# Editing a nanobody's loops against a DUF4258 domain-containing protein

The target is a DUF4258 domain-containing protein from a Campylobacterota bacterium, and the binder is a nanobody.

Target sequence: MIKFTRHSLERMNNRGISKEMIMLTIQYGENIKDKIILNCKIIKNILTKVNVEMKSKLLKLLDKGGITVVMADDASIITVYNCNR

Starting nanobody, the first reference: QVQLVESGGGLVQPGGSLRLSCAASGFTISTYYMGWFRQDPGKEREFVAALNVILGITAYADSVKGRFTISRDNAKNTLYLQMNNPKPEDTAVYYCARRRSGVYMAGLGSADYWGQGTQVTVSS

This is the structural model for those sequences.
């Protein structure tokens, strides 16, 4: 079960980032130290490798520019932000 | 320093069972993607199973689905592979790996750290 800090919940709300988007990011992203990154490049690379239902969800995330999730050592979500720029 | 140490390999009869263990040190598996791979001499390393430890999501190679189960014990920082109903074609050196990517759908992914391997031999 994924745990969210008060700060991460506040940032999710302020940025319009849903728990589903975080789940997709953790499921398909790339781990670099304390971050899991699901940017537009990564999303595009996996679109041909997933089923139709998952492709639709990832395309919506691609439209939002991707997400980075920052985690603590206990796997709690510290913060989230959009990757796009 | 990141280390992965496999154990539990050995000789098993077809239809039996064997459990492989992978003790991790230098990092906490609870925030990583982990996997098992295997290799016959002179052949390329083959994907066996993957675990997104964060979400508990698993993926398996078609050849082992329904027979092998990947799991973990976060408190012991250890990954497992339960091998049920092994077949002679499952004979290989089995490697524990830490993976960079959560992409499991085609068995694709890259590992950045590997164990030294443990031999599993399924007698005919």
């Amino acid at each position: 079960m994924i745990k969210f800090t008060r700060h991460s919940l506040e940032r999710m709300n302020n940025r319009g980032i849903s728990k589903e988007m975080i789940m997709l990011t953790i499921q398909y992203g790339e781990n670099i130290k304390d971050k899991i990154i699901l940017n537009c490049k990564i999303i595009k690379n996996i679109l041909t490798k997933v089923n139709v239902e998952m492709k639709s969800k990832l395309l919506k995330l691609l439209d939002k520019g991707g997400i980075t999730v920052v985690m603590a050592d206990d796997a709690s979500i510290i913060t989230v932000y959009n990757c796009n720029r | 320093q990141v280390q992965l140490v496999e154990s539990g390999g050995g000789l098993v009869q077809p239809g039996g069972s064997l459990r492989l263990s992978c003790a991790a040190s230098g990092f906490t598996i609870s925030t990583y993607y982990m996997g098992w791979f295997r290799q016959d001499p002179g052949k390329e390393r083959e994907f066996v199973a993957a675990l997104n430890v964060i979400l508990g999501i698993t993926a398996y190679a078609d050849s082992v689905k329904g027979r092998f189960t990947i799991s973990r014990d976060n408190a012991k920082n250890t990954l497992y592979l339960q091998m049920n109903n092994p077949k002679p074609e499952d004979t290989a050196v089995y490697y524990c790996a830490r993976r960079r990517s959560g992409v499991y759908m085609a068995g694709l992914g890259s590992a950045d750290y590997w164990g030294q391997g443990t031999q599993v031999t399924v007698s005919s």

The structures described here, and the verdicts on whether a change helps binding, are all computed; none of it was measured in a lab. Residues are numbered straight along each chain as shown, not by an antibody scheme.

## Tyr32→Asp

Tyr32 sits in the nanobody's first binding loop, CDR1, where its ring packs against the target's Asn31. The substitution replaces that large, neutral ring with a short, negatively charged side chain.

The design ranks far worse than the reference, which stays unchanged. The prediction offers no dependable placement for Asp32, so its new contacts can't be read. Charge is a likely reason: the target's surface here already includes the acidic residues Glu30 and Asp34, which would tend to repel another negative group.

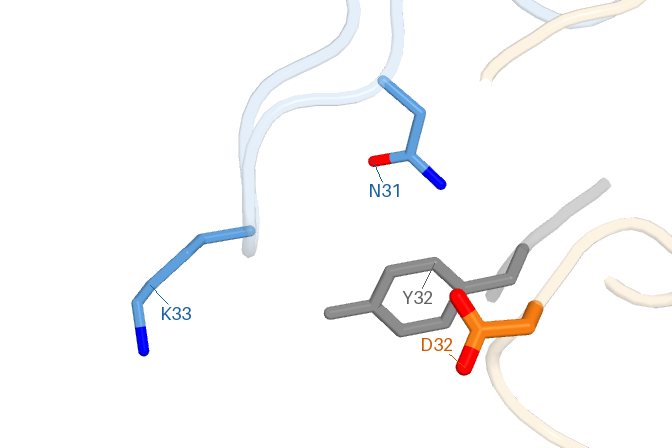
Close-up of Tyr32→Asp, with the old side chain in gray, the new one in orange and the target's Asn31 and Lys33 in blue. These views use one predicted model apiece and draw its polar contacts as dashes; the description keeps to bonds found in a majority of the models.

## Arg100→Asp

Arg100 lies in CDR3, the third loop. Its side chain forms a salt bridge with the target's Glu30, and its backbone hydrogen-bonds with the backbone of Asn31. Asp reverses the charge.

This substitution is expected to hurt binding badly, and the reference stands. The modelled position of Asp100 is too uncertain to interpret. The simplest inference is that an attraction between opposite charges has become a repulsion between like ones.

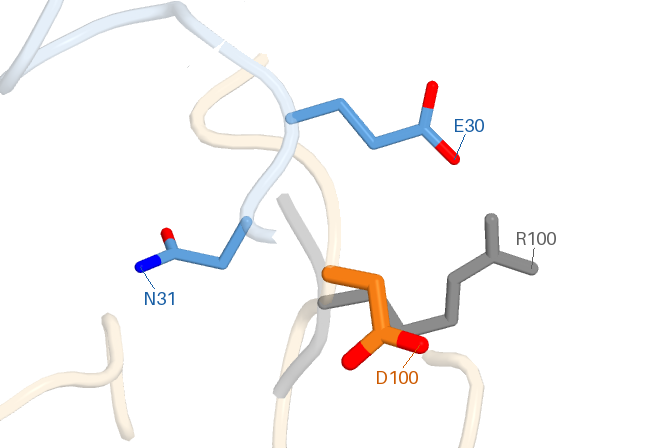
Close-up of Arg100→Asp beside the target's Glu30 and Asn31.

## Tyr33→Asp

Next to Tyr32 in CDR1, Tyr33 does two jobs. Its side chain hydrogen-bonds to the target's backbone at Ile26 and Gly29, and its ring packs on Asn31. Asp is polar too, but much smaller, and charged.

The design ranks far worse, and the reference is kept. Asp33 has no reliable modelled pose. Asp lacks the large aromatic ring, so it probably can't fill the same space while also reaching the same partners.

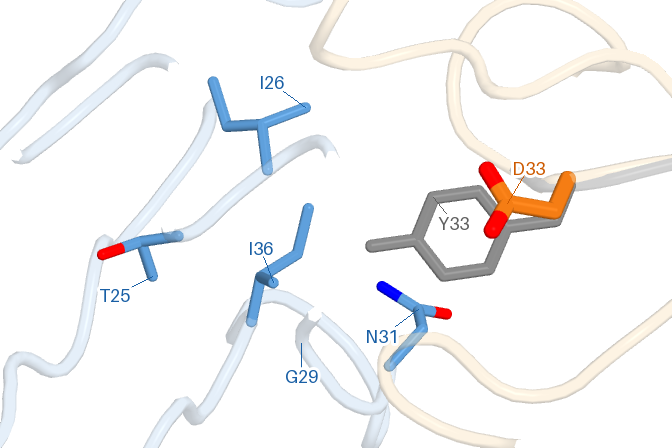
Close-up of Tyr33→Asp, laid onto the earlier design's pose, with the target's Thr25, Ile26, Gly29, Asn31 and Ile36.

## Arg100→Gln

Here Arg100, the partner of the target's Glu30, gives way to Gln. This side chain is also long and polar, but it is neutral, so there is no repulsion to fear and no salt bridge to gain.

Binding is again predicted to suffer heavily, and the reference does not change. No confident contacts can be assigned to Gln100. Together with the Asp result, this suggests that avoiding a negative charge is not enough: the position seems to need a positive one opposite Glu30.

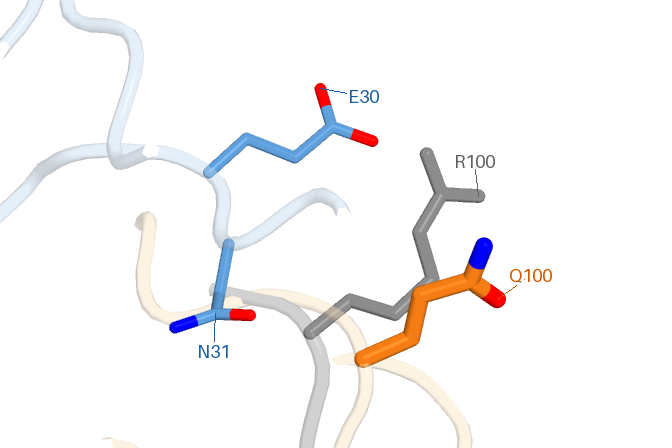
Close-up of Arg100→Gln beside the target's Glu30 and Asn31.

## Leu55→Gly

Leu55 is in CDR2, the second loop. It packs against a largely greasy patch of the target made up of Ile2, Met23, Ile26 and Gln27. Gly removes the side chain altogether.

The design ranks far worse, so the reference remains. The model does not settle on a clear arrangement for Gly55. The probable cause is the loss of hydrophobic bulk, which leaves that patch without its cover.

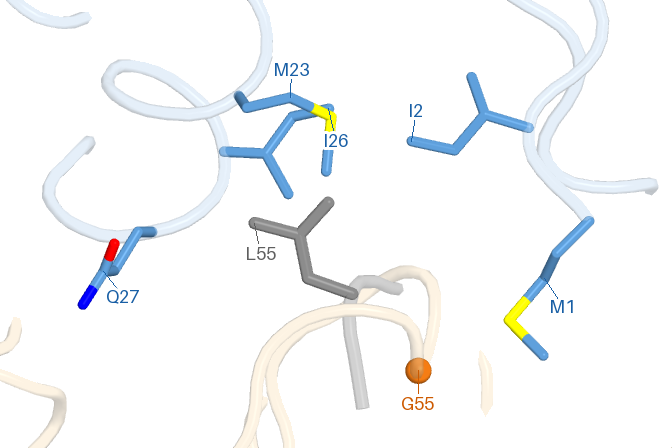
Close-up of Leu55→Gly with the target's Met1, Ile2, Met23, Ile26 and Gln27.

## Leu55→Ile/Val103→Ile

Two substitutions arrive together. Leu55, on the greasy patch just described, becomes the similarly sized Ile. In CDR3, Val103, which packs on the target's Ile46, also becomes Ile, one carbon larger.

The pair ranks about level with the reference, which is therefore retained. Ile55 packs on the same four target residues as Leu55 did. Ile103 no longer shows the packing on Ile46, but its backbone gains a hydrogen bond with the backbone of Gln27. Conserving hydrophobic character plausibly explains the small effect, though the two changes can't be judged separately.

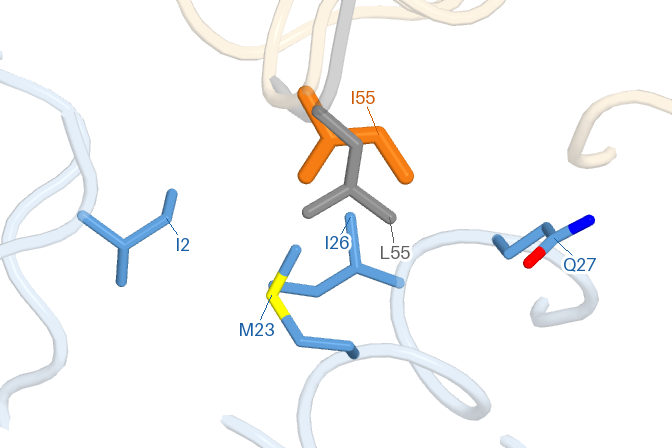
Close-up of Leu55→Ile with the target's Ile2, Met23, Ile26 and Gln27.

## Leu55→Gly/Met105→Gly

This design again strips Leu55 back to Gly and does the same to Met105 in CDR3. Met105 has only a glancing contact with the target's Lys49.

The pair is expected to hurt binding severely, and the reference holds. Neither glycine has a trustworthy pose. Leu55→Gly alone already gave a large predicted loss, so losing that hydrophobic side chain could account for the result. What Met105→Gly adds, if anything, remains unknown.

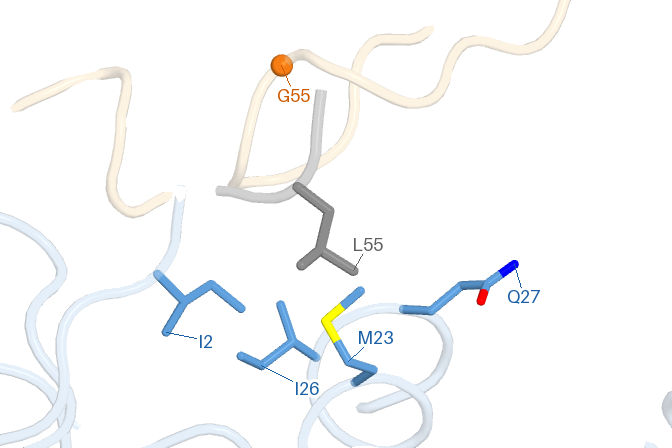
Close-up of Leu55→Gly, laid onto the earlier design's pose, with the target's Ile2, Met23, Ile26 and Gln27.

## Ser101→Tyr

Ser101, in CDR3, sits close to the target's Tyr28, Gly29 and Glu30 but makes only light contact. Tyr is far bulkier and could reach more surface.

It does reach more, yet the design ranks worse, and the reference stays. Tyr101 packs on Glu30. Nearby, the side chain of Tyr32 gains a hydrogen bond to the backbone of Lys33, while Tyr104 hydrogen-bonds to and packs on Gln27. In exchange, the backbone hydrogen bond between Gly102 and Gly29 disappears, as does Val103's packing on Ile46. Perhaps the large ring disturbs the loop around it; a count of contacts alone would not predict this outcome.

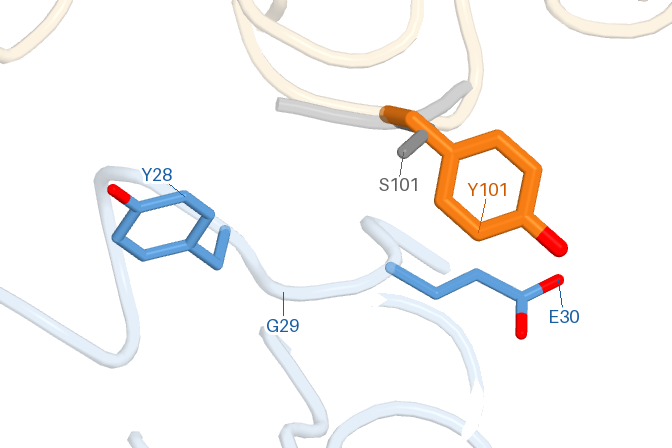
Close-up of Ser101→Tyr with the target's Tyr28, Gly29 and Glu30.

## Tyr33→Thr

Tyr33, with its hydrogen bonds to the backbone of Ile26 and Gly29 and its packing on Asn31, is now replaced by Thr. Thr keeps a hydroxyl group and carries no charge, but has no ring.

The design ranks far worse, leaving the reference in place. Thr33 is not placed with any confidence. Since a neutral hydroxyl does not rescue the position, the size and aromatic character of Tyr probably matter here.

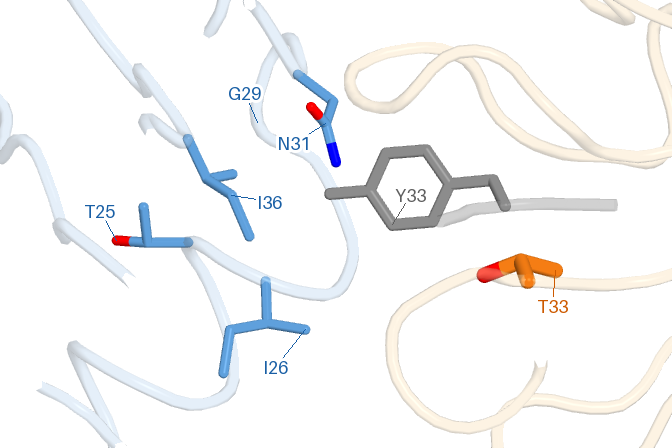
Close-up of Tyr33→Thr with the target's Thr25, Ile26, Gly29, Asn31 and Ile36.

## Asn52→Asp

Asn52 is a CDR2 residue whose side chain hydrogen-bonds to the backbone of the target's Ile26. Asp has nearly the same size and shape, but swaps a neutral amide for a negatively charged carboxylate.

Despite the resemblance, binding is predicted to drop sharply, and the reference is not replaced. Asp52 lacks a dependable pose. With size almost constant, the likely culprit is the change in charge and hydrogen-bonding character.

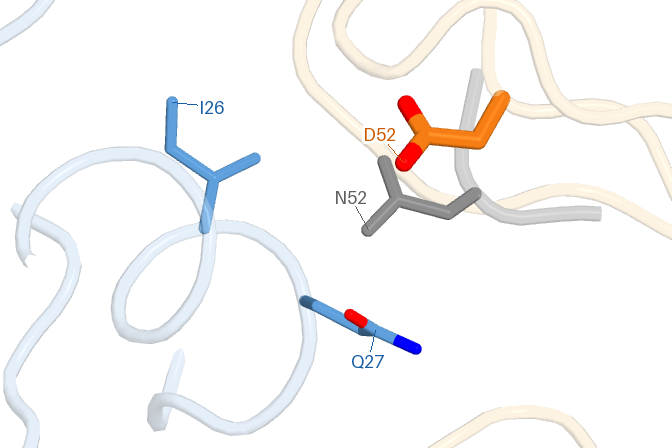
Close-up of Asn52→Asp beside the target's Ile26 and Gln27.

## Tyr32→Thr

Back at Tyr32, which packs on the target's Asn31, the new residue is Thr: smaller than Tyr, but neutral, unlike Asp.

The design ranks about the same as the reference, which carries on. Thr32 merely grazes Asn31. Also missing are Ser30's side-chain hydrogen bond to the backbone of Asp73 and the backbone bond between Gly102 and Gly29. These losses would suggest a penalty, and the contacts don't explain why none appears. The result does suggest that the ring at position 32 is dispensable, and fits the idea that Asp's charge was the problem.

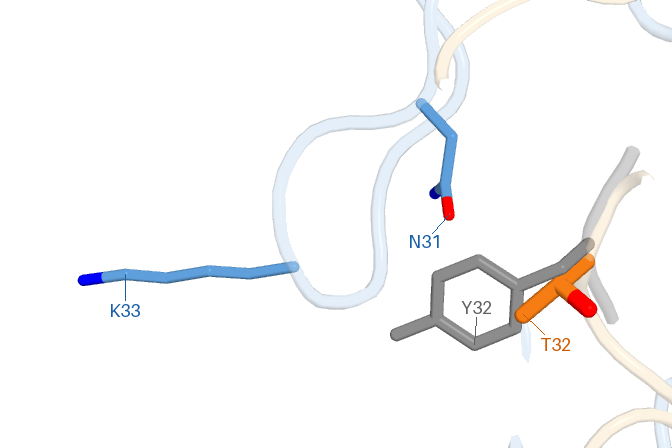
Close-up of Tyr32→Thr beside the target's Asn31 and Lys33.

## Thr31→Val

Thr31, also in CDR1, packs on the target's Asp73 and Ala75. Val has almost the same shape but exchanges the hydroxyl for a greasy methyl group.

This substitution is expected to help, and the design becomes the new reference, carrying Val31 forward. Val31 packs on the same two residues. In CDR3, Tyr104 now packs on Tyr28 and its side chain hydrogen-bonds to that residue's backbone, while Val103 loses its packing on Ile46. A more hydrophobic side chain may suit the contact with Ala75 better.

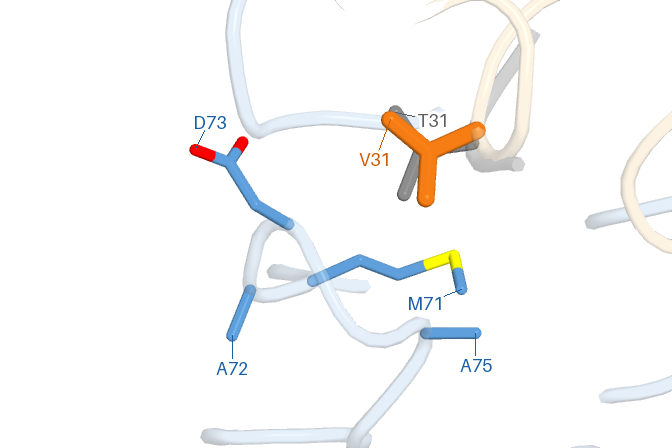
Close-up of Thr31→Val with the target's Met71, Ala72, Asp73 and Ala75.

## Gly56→Asp

In the Val31 reference, Gly56 in CDR2 has no steady contact with the target. Asp adds a charged side chain there.

The design ranks about equal, so the reference is unchanged. Asp56 also finds no lasting partner, although Tyr33 gains a side-chain hydrogen bond to the backbone of Gly29. Distance from the target plausibly makes this position tolerant, even of a charge.

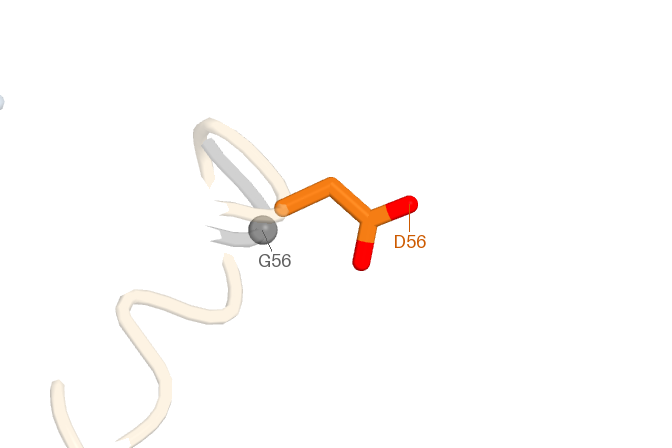
Close-up of Gly56→Asp, with no target residue near enough to be drawn.

## Gly102→Tyr

Gly102, in CDR3, lightly brushes the target's Gln27 and Gly29. The substitution puts a large aromatic side chain in place of a single hydrogen.

The design ranks worse, and the reference keeps its Gly. Tyr102 makes no firmer contact than Gly did. Val103 now packs on Tyr28, but Tyr104 loses both its packing and its hydrogen bond there. The added bulk probably rearranges the loop without paying for itself.

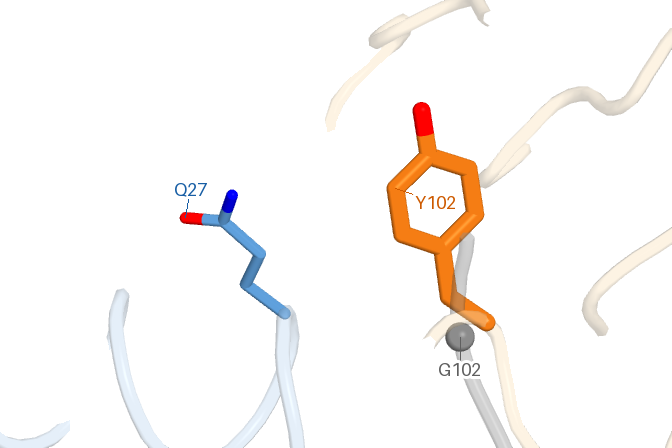
Close-up of Gly102→Tyr beside the target's Gln27.

## Tyr33→Leu

In the current reference, Tyr33 hydrogen-bonds to the backbone of Ile26 and packs on Asn31. Leu offers hydrophobic bulk, but neither a ring nor a polar group.

Binding is expected to be hurt badly, and the reference survives. Leu33 has only slight contact with Asn31, and Tyr104 lets go of Tyr28. Arg100's salt bridge with Glu30 and Val103's packing on Ile46 both appear, yet they don't compensate. Greasiness alone seems unable to replace Tyr's mix of aromatic surface and hydrogen bonding.

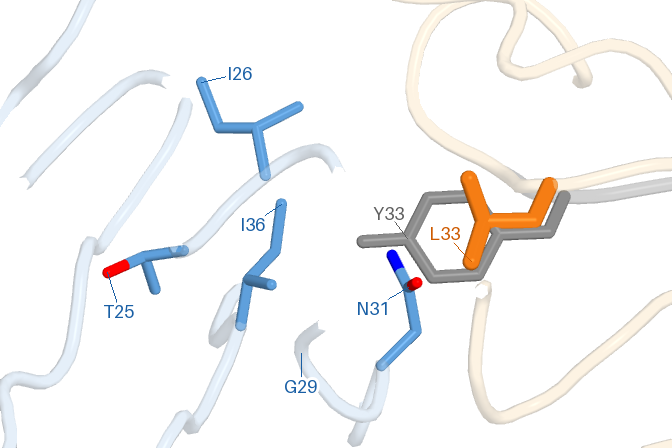
Close-up of Tyr33→Leu with the target's Thr25, Ile26, Gly29, Asn31 and Ile36.

## Ile57→Asn/Gly102→Pro

This design changes two loops. In CDR2, Ile57, which packs on the target's Gln27, becomes the polar Asn. In CDR3, Gly102, with its light touch on Gln27 and Gly29, becomes Pro, a compact and rigid residue.

The pair ranks far better, and both substitutions join Val31 in the new reference. Asn57 has no steady contact, whereas Pro102 packs on Tyr28 and Gly29. Tyr33 also packs on Gly29 and hydrogen-bonds to its backbone, while Tyr104 gives up its hydrogen bond to Tyr28. Pro's rigidity may help hold the loop in place, but the two changes were never separated, so neither can claim the gain.

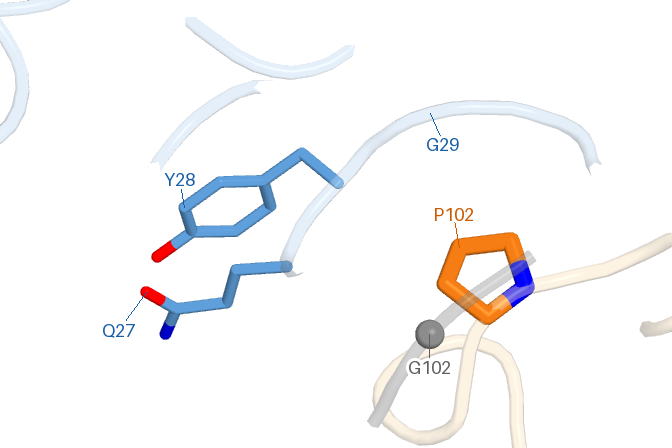
Close-up of Gly102→Pro with the target's Gln27, Tyr28 and Gly29.

## Tyr32→Lys

In this reference, Tyr32 packs on Asn31 and Lys33, and its side chain hydrogen-bonds to the backbone of Lys33. Lys is long and flexible, with a positive charge instead of a ring.

The design ranks better and becomes the reference. Lys32 keeps the hydrogen bond to the backbone of Lys33 but not the packing. A positive charge probably suits a surface containing Glu30 and Asp34, which agrees with the poor ranking of Asp and the neutral result for Thr.

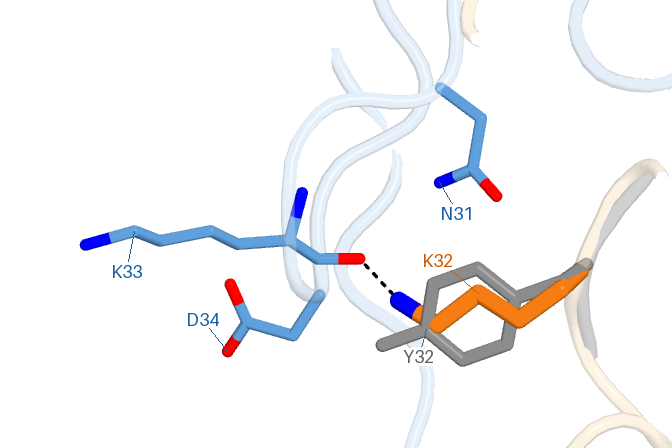
Close-up of Tyr32→Lys with the target's Asn31, Lys33 and Asp34.

## The best design

The best design overall carries Val31, Lys32, Asn57 and Pro102, and ranks far better than the starting nanobody.

Final sequence: QVQLVESGGGLVQPGGSLRLSCAASGFTISVKYMGWFRQDPGKEREFVAALNVILGNTAYADSVKGRFTISRDNAKNTLYLQMNNPKPEDTAVYYCARRRSPVYMAGLGSADYWGQGTQVTVSS

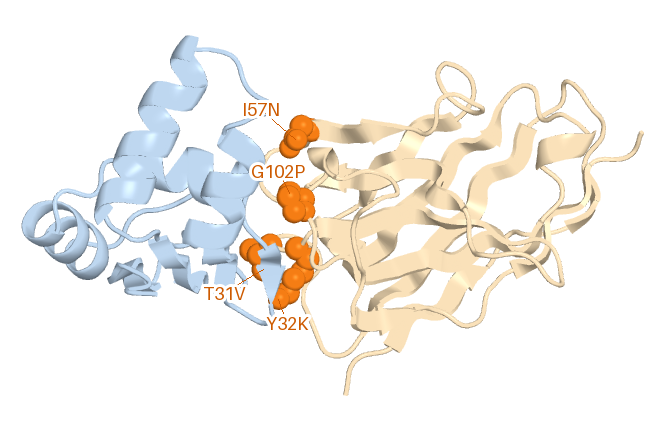
The whole final complex, with the target in pale blue, the binder in pale orange and the side chains that differ from the start as orange spheres.

## What this target wants from a binder

The predictions favor keeping a few anchors. Position 33 wants Tyr: Asp, Thr and Leu each lack some part of its ring-plus-hydroxyl chemistry, and all rank far worse. Position 100 wants Arg opposite the target's Glu30, since neither Asp nor neutral Gln will do. Position 52 favors Asn, facing the backbone of Ile26, over the charged Asp. Position 55 needs a hydrophobic side chain over Ile2, Met23, Ile26 and Gln27. Leu serves well and Ile looks acceptable, though it was tried only alongside another change, while Gly is best avoided.

Around these anchors there is room to improve. Val is favored over Thr at position 31, near Ala75. Position 32 does not need a ring: Lys is favored, Thr is tolerated and Asp should be avoided. Pro at 102 looks promising, but its large predicted gain came together with Asn57. Position 56 seems indifferent to Asp.

Finally, the predictions advise against adding bulk to CDR3 simply to touch more of the target. Tyr at 101 or 102 ranks worse, even where it creates new contacts.